Substitutions in a nanobody against a GrdX family protein

The target is a GrdX family protein from Phoenicibacter congonensis.

Target sequence: MQTWGFAVSVEGGEMKKFKIITNNPRVRDTYQDEYEVVFLDVTIKEIMQTVRDLCAEGYELLTHPLSGSVKPGETPYKSVLVSQHKGQTTDINGYRLAESAMSACDKFAPMHKDWSPGVLDDFQLVDYTLISSGIESAIA

Starting nanobody, numbered sequentially rather than by an antibody scheme: QVQLQESGGGLVQAGGSLRLSCAASGNISSFSLMGWYRQAPGKEREFVAAIYSNGSALYADSVKGRFTISRDNAKNTVYLQMNSLKPEDTAVYYCASPLNNYWGQGTQVTVSS

Computed backbone of the complex, before any changes:
């Protein structure tokens, strides 16, 4: 029931139907010349707070914030897609998903403090792979 | 189209303070997210701080506790109060509306030892 795929289809000829919100420098570096990337060097919980607040202002959340089986406490990186333009009303479903993701961050609060650079690279790659699949589906 | 103009940069000794201002112009009816980024010579641009129209703020770890972002909603102006400045804070500081891909021209901050 709660499994989101990247379902956004580009209709009407506009190729940029989304923005990327990310704390992942690999995602920023890969996509910043091709898409609009909002890079925020913050925690996953703060990325989810950003998404929640954008949904309240009318941006639509296009990807599930906790997609896959990776728990928030097991990685420092998260990327999501939101709509290119804000609409006139709150995306209530996106808002609730983002709040649920923030609560999940709290539940898994024993955060890792001393990840090696190689482990951080692996986490960046996992997040990149997830969002890359969503972007490919969205531009098909 | 929105224009962003930074001011308040300059030369300051380590441990000192500066306050940057960013005035937004143009015909944006709402600024959802405003931010500050910085770029030192030979380095990539990095995130410093962001603020929503409701006053919620975000900070990079390197500036938490030393910098404060704030907003004057009546003037569409965003401020960055920078305290306890370090030589590592030396950079050109850019104001941005990153959701709309608007960037100012930057203001130089130089922190001497």
């Amino acid at each position: 029931m709660q499994t989101w795929g990247f379902a956004v289809s580009v209709e009407g000829g506009e190729m940029k139907k989304f923005k990327i919100i990310t704390n992942n420098p690999r995602v920023r570096d890969t996509y910043q010349d091709e898409y609009e990337v909002v890079f925020l060097d913050v925690t996953i919980k703060e990325i989810m707070q950003t998404v929640r607040d954008l949904c309240a202002e009318g941006y639509e959340l296009l990807t599930h914030p906790l997609s896959g089986s990776v728990k928030p406490g097991e990685t420092p990186y998260k990327s999501v897609l939101v709509s290119q333009h804000k609409g006139q009303t709150t995306d209530i479903n996106g808002y609730r998903l983002a709040e649920s993701a923030m609560s999940a961050c709290d539940k898994f609060a024993p955060m890792h403090k001393d990840w090696s650079p190689g482990v951080l690279d692996d986490f960046q790659l996992v997040d990149y792979t997830l969002i890359s699949s969503g972007i490919e589906s969205a531009i098909a | 189209q929105v224009q962003l103009q930074e001011s308040g940069g300059g030369l300051v000794q380590a441990g000192g303070s500066l306050r940057l201002s960013c005035a937004a112009s143009g015909n944006i009816s709402s600024f959802s997210l405003m931010g500050w980024y910085r770029q030192a010579p030979g380095k990539e641009r990095e995130f410093v701080a962001a603020i929503y129209s409701n006053g919620s703020a975000l900070y990079a770890d390197s500036v938490k506790g030393r910098f404060t972002i704030s907003r004057d909603n009546a003037k569409n102006t965003v401020y960055l109060q920078m305290n306890s400045l370090k030589p590592e804070d030396t950079a050109v500081y850019y104001c941005a509306s990153p959701l709309n891909n608007y960037w100012g021209q930057g203001t130089q901050v130089t922190v001497s030892s």

All structures and binding effects here are computed, not measured.

Problem 1. Would you expect S30->N/L33->G/L99->I to help the starting binder engage the target? Solution. No, it should hinder engagement severely, and no reliable pose emerges. Originally, binder S30 and L33 only graze the target, while L99, in CDR3, hydrogen-bonds through its backbone to target K19 and packs against K19, V38 and L54. Isoleucine's branching near the backbone may spoil that fit, or glycine may loosen CDR1. The starting design remains the running best.

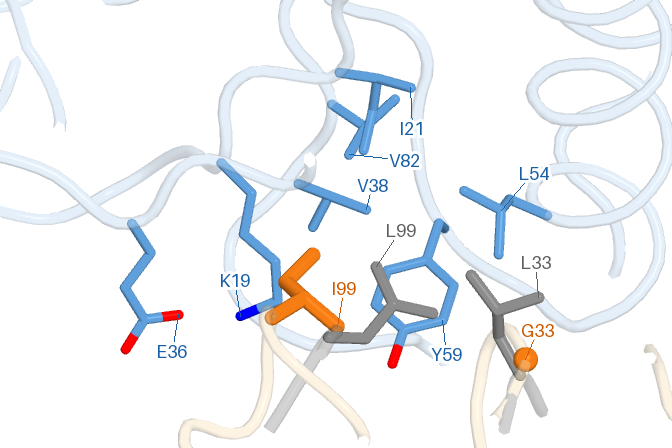
L99->I and L33->G laid onto the earlier pose near target K19, V38 and L54, with old side chains gray, new ones orange and target residues blue. The close-ups each come from a single predicted structure, whose polar contacts are dashed; a bond that most other predictions lack is treated as absent in the text.

Problem 2. How does S53->R/P98->L affect recognition of the target? Solution. Predicted recognition improves greatly. In CDR2, binder S53 hydrogen-bonds to target E57; arginine makes this a salt bridge, despite the like charge of target K86 nearby. Binder position 98 packs on target V38 as either proline or leucine, and binder Y52 shifts its hydrogen bonding from target T50 to D53 and E57. The charge pair is a plausible cause, though not isolated. This candidate becomes the running best.

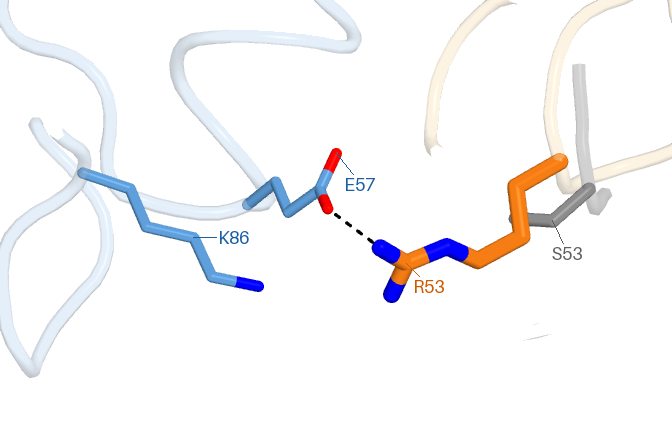
S53->R with target E57 and K86.

Problem 3. After N54->A/L99->M, does binding go down? Solution. No, predicted binding stays about level. Binder N54 only brushes target D53, so alanine gives up little. M99 keeps leucine's contacts with target K19, L54 and Y59 and also reaches I21, but binder R53 loses its salt bridge. Gain and loss may cancel. The running best is unchanged.

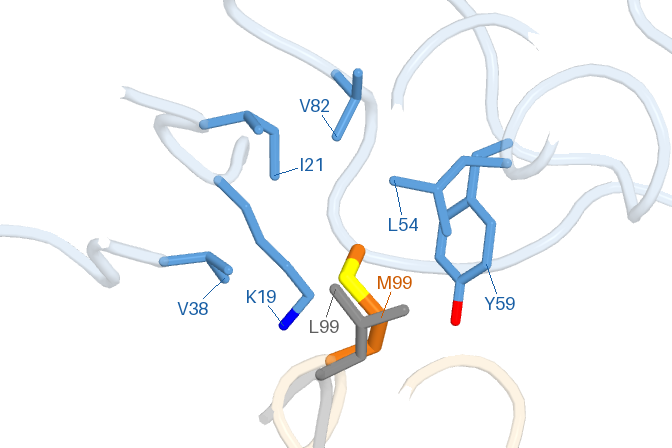
L99->M with target K19, I21, L54 and Y59.

Problem 4. What is N54->A/N101->G likely to do to binding? Solution. Likely diminish it sharply. Binder position 54 gives up only a faint touch, and position 101 has no stable target contact before or after, so contacts do not explain the drop. Since candidate 3 tolerates A54, suspicion falls on glycine making CDR3 too flexible. Neither substitution is kept.

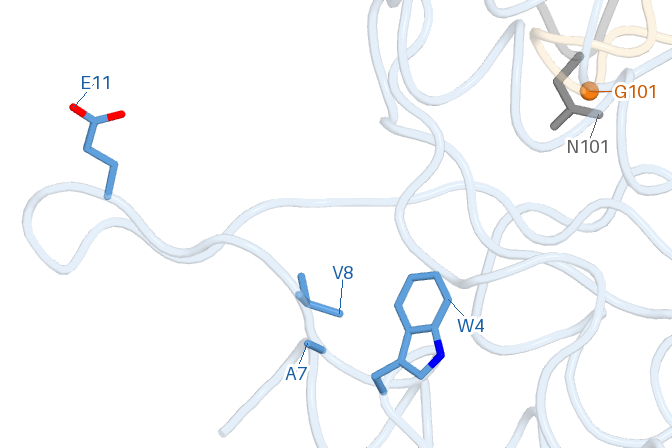
N101->G with target W4, A7, V8 and E11.

Problem 5. Should S32->Q/L98->F/L99->M help the binder engage the target? Solution. No, engagement is predicted to be much weaker. In CDR1, binder S32 hydrogen-bonds to target E57, whereas glutamine merely packs against L54 and E57. F98 adds target L40 to its V38 contact, and M99 again reaches target I21. The extra packing may not repay the lost bond, or the larger side chains may crowd the interface. The running best stands.

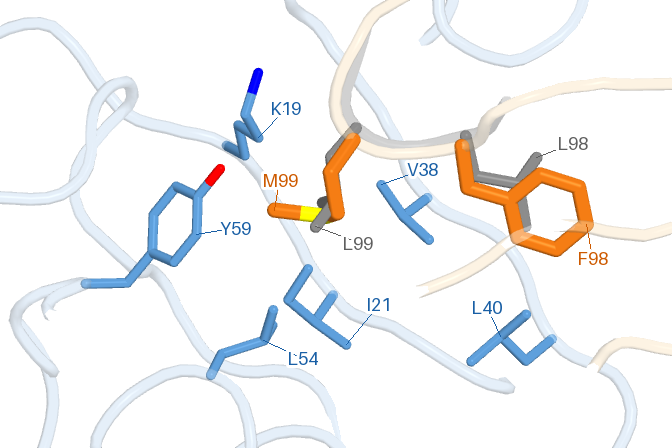
L99->M and L98->F with target K19, I21, V38 and L40.

Problem 6. What happens to recognition with S32->Y/L98->F/N101->D? Solution. Predicted recognition suffers badly, with no dependable pose. Aromatic rings replace the binder's small S32, bonded to target E57, and its L98, resting on target V38. Position 101, previously without a stable contact, gains a negative charge. As in candidate 5, bulk at 32 and 98 is a possible cause. The candidate is dropped.

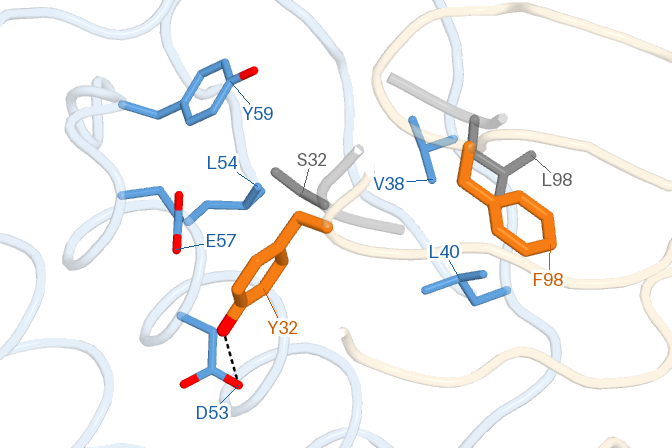
S32->Y and L98->F with target V38, L40, L54 and E57.

Problem 7. Does binding fall after A50->P/R53->F/L99->I? Solution. Yes, predicted binding falls steeply, and the binder cannot be placed with confidence. Phenylalanine cannot reproduce binder R53's salt bridge to target E57. Proline may distort the strand at binder A50, which lightly touches target L40, and isoleucine again replaces the well-packed L99. Any of these could be responsible, and none is kept.

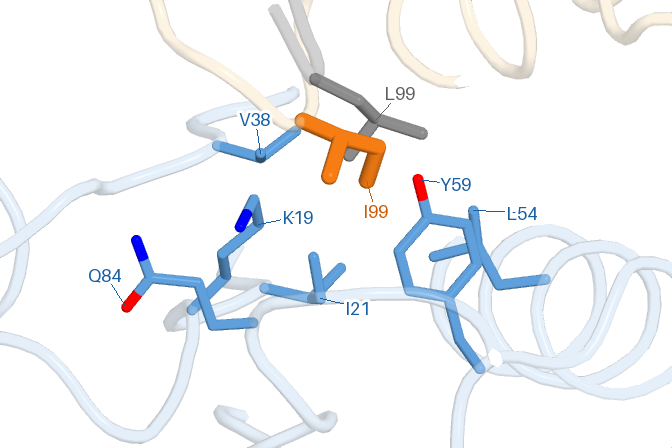
L99->I with target K19, L54 and Y59.

Problem 8. What is the likely effect of L33->I/L58->N/L98->I on binding? Solution. Likely a large loss, with no credible pose. In the running best, binder L58 packs on target V42 and E46, L98 packs on V38, and L33 skims V38 and T50. Polar asparagine probably suits V42 poorly, and the isoleucines change shape while staying hydrophobic. All three leucines stay.

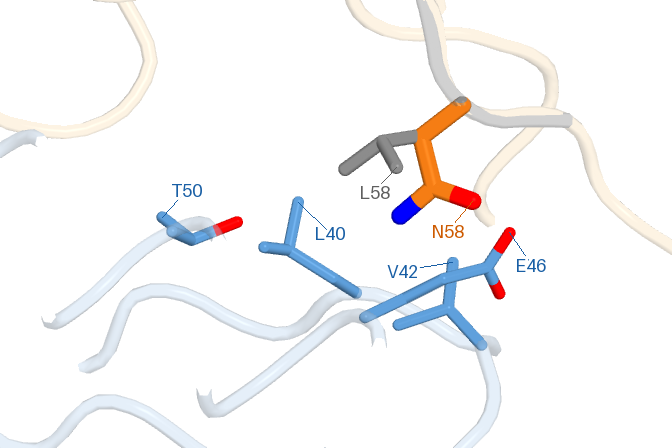
L58->N laid onto the earlier pose near target V42 and E46.

Problem 9. Would you expect S32->Y/Y59->F to aid engagement? Solution. No, it should hinder it considerably. Binder Y32 packs on target D53, L54 and E57 and hydrogen-bonds to D53, but serine's bond to E57 disappears. So do binder Y52's bond to E57 and binder E44's salt bridge to target R28. Binder position 59 just grazes target D41 and V42 with either ring, making position 32 the likelier cause. The running best holds.

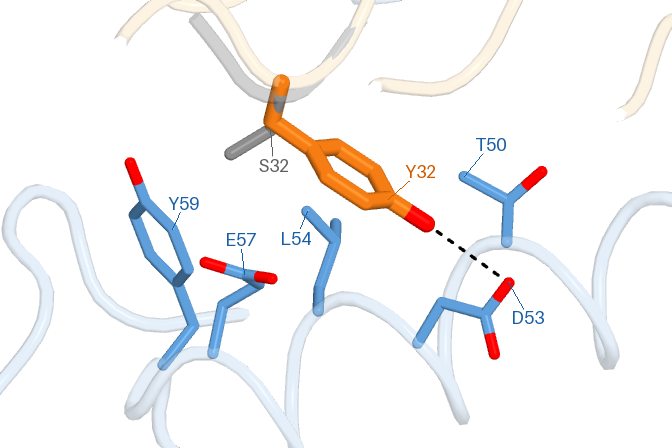
S32->Y with target D53, L54 and E57.

Problem 10. How well does the binder recognise the target after Y52->M/L99->R? Solution. Predicted recognition is far poorer, and the pose changes. Binder Y52's hydrogen bonds to target D53 and E57 give way to M52 packing on D122 and F123. R99 leaves leucine's site to form salt bridges with target D121 and D122, close to the like-charged R26. A positive charge plausibly fits badly in the original, largely hydrophobic site beside target K19. The candidate is discarded.

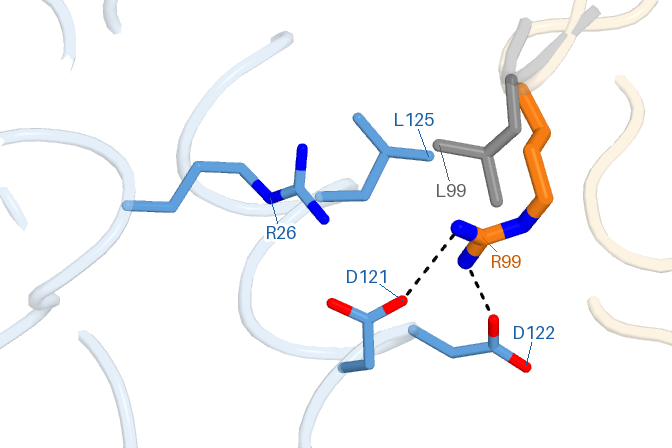
L99->R, with the old binder laid onto the new pose, near target R26, D121, D122 and L125.

Problem 11. With R53->K/L98->V, does binding decrease? Solution. Yes, it is predicted to decrease greatly. Binder K53 keeps the charge but hardly reaches target E57, so the salt bridge goes. V98 still packs on target V38, while binder L58 loses target V42. Arginine's reach and broad charged tip may matter, though the smaller valine could share the blame. Neither is adopted.

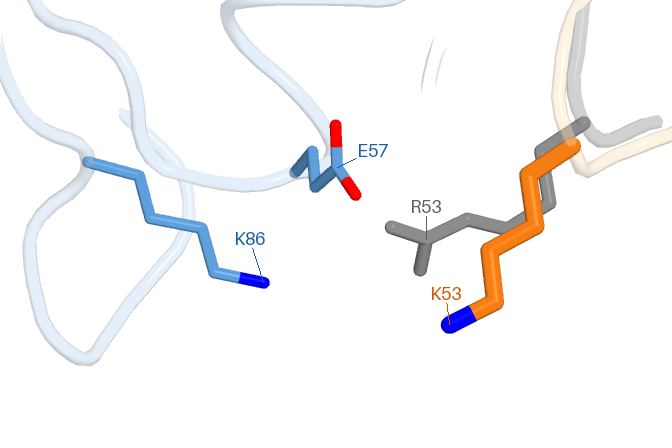
R53->K with target E57 and K86.

Problem 12. What will L99->M/N100->E probably do to binding? Solution. Probably enhance it. Binder M99 retains leucine's contacts and adds target I21. E100 lightly touches target Y59, where asparagine had no stable partner. Binder S30 gains a backbone hydrogen bond to target K86, Y52 returns to target T50, and E44 loses target R28. Since M99 brings no net gain in candidate 3, E100 may contribute, but it is not tested alone. This is the new running best.

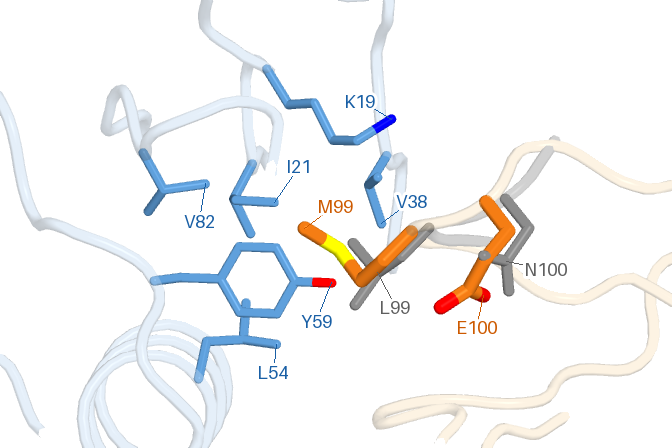
L99->M and N100->E with target K19, I21, L54 and Y59.

Problem 13. Is Y52->N/N54->A/L58->I expected to help engagement? Solution. Yes, it should help. Binder Y52 packs on target Q49, T50 and D53 and hydrogen-bonds to T50; the compact N52 hydrogen-bonds to D53 instead. A54 sheds a marginal contact, and I58 adds target V42 to leucine's E46 contact. Binder L33 now packs on target T50, and binder K64 regains a salt bridge to E46. The smaller residues may let CDR2 settle better. All three are carried into the running best.

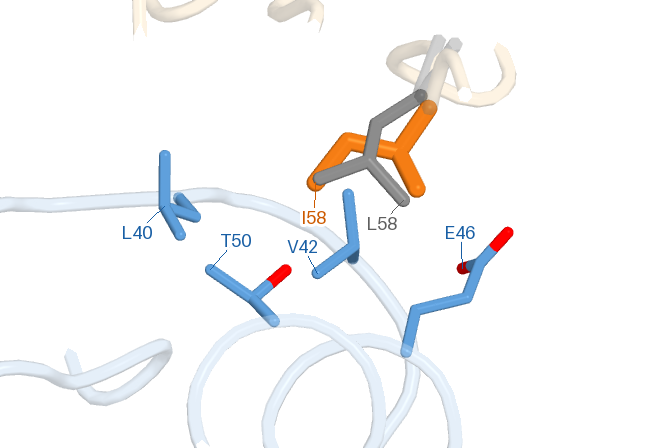
L58->I with target L40, V42, E46 and T50.

Problem 14. What effect does Y59->S/L98->S have on recognition? Solution. Predicted recognition suffers heavily, leaving no trustworthy pose. Serine offers little hydrophobic surface to replace binder L98 against target V38. Binder Y59 only brushes target D41 and V42, but its ring may support the nanobody's own structure. The running best is retained.

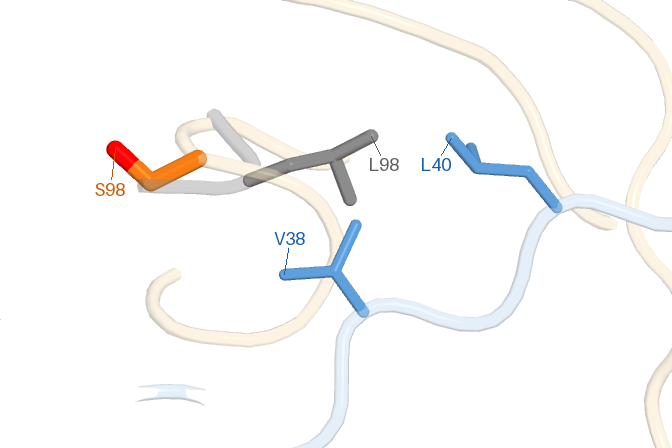
L98->S laid onto the earlier pose near target V38 and L40.

Problem 15. Does binding drop after Y59->V/M99->Q? Solution. Yes, predicted binding drops sharply, again without a reliable pose. Glutamine resembles binder M99 in length, but its polar tip probably suits the packing against target K19, L54 and Y59 poorly. The binder's own Y59, though scarcely in contact, also loses its ring, so the cause is ambiguous. Neither substitution is kept.

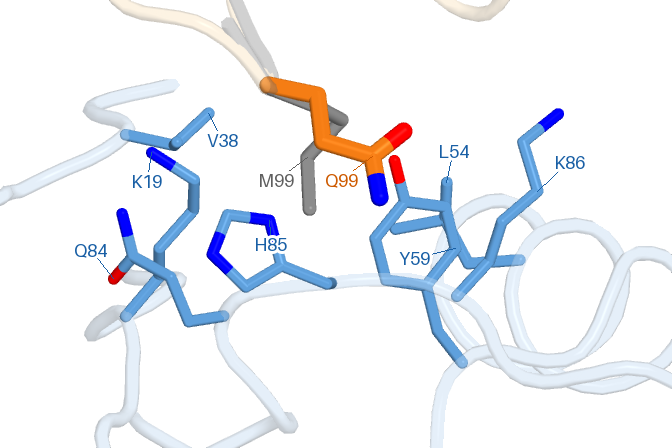
M99->Q laid onto the earlier pose near target K19, L54 and Y59.

Problem 16. What is Y59->F/L98->P likely to do to binding? Solution. Likely very little. Binder F59 grazes target D41 and V42 as tyrosine does, and P98 packs on target V38 as leucine does. The hydroxyl seems dispensable, and the tolerated return to proline suggests that R53 supplies most of candidate 2's gain. The running best is unchanged.

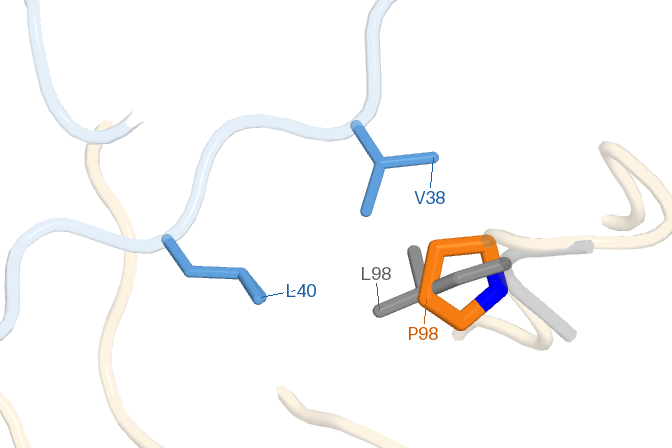
L98->P with target V38 and L40.

The overall best is candidate 13, carrying Y52->N/S53->R/N54->A/L58->I/P98->L/L99->M/N100->E. It has a confidently modelled interface and far better predicted binding than the start.

Final sequence: QVQLQESGGGLVQAGGSLRLSCAASGNISSFSLMGWYRQAPGKEREFVAAINRAGSAIYADSVKGRFTISRDNAKNTVYLQMNSLKPEDTAVYYCASLMENYWGQGTQVTVSS

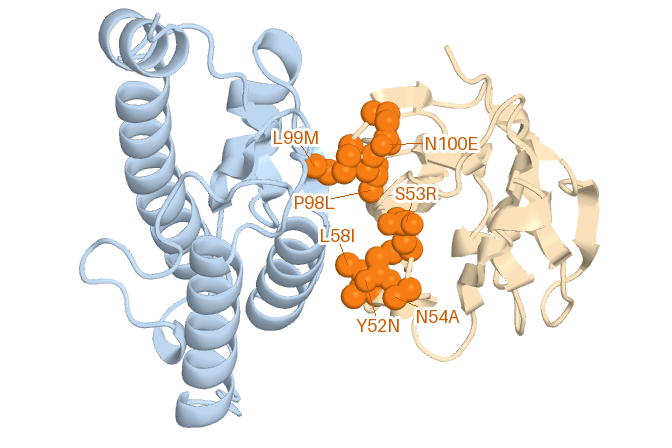
The final complex, with the target pale blue, the binder pale orange and side chains that differ from the start as orange spheres.

Along the target's acidic helix, the predictions favor well-placed polar partners: a small serine at binder position 32 and arginine at 53 for target E57, asparagine at 52 for target D53, and lysine at 64 for target E46. For packing, they favor isoleucine or leucine at binder position 58 against target V42, leucine or proline at 98 against target V38, and methionine or leucine at 99 against target K19, L54 and Y59. The binder's framework residues Y37 and F47, never varied, hydrogen-bond to the backbone of target F39 and pack on L40, D41 and V42, respectively.

The predictions disfavor larger residues at binder position 32, replacing R53, losing the ring at 59, polar residues at 58 or 98, phenylalanine, isoleucine or valine at 98, isoleucine, glutamine or arginine at 99, and glycine at 33 or 101. Every candidate combines substitutions, so these individual preferences remain inferences.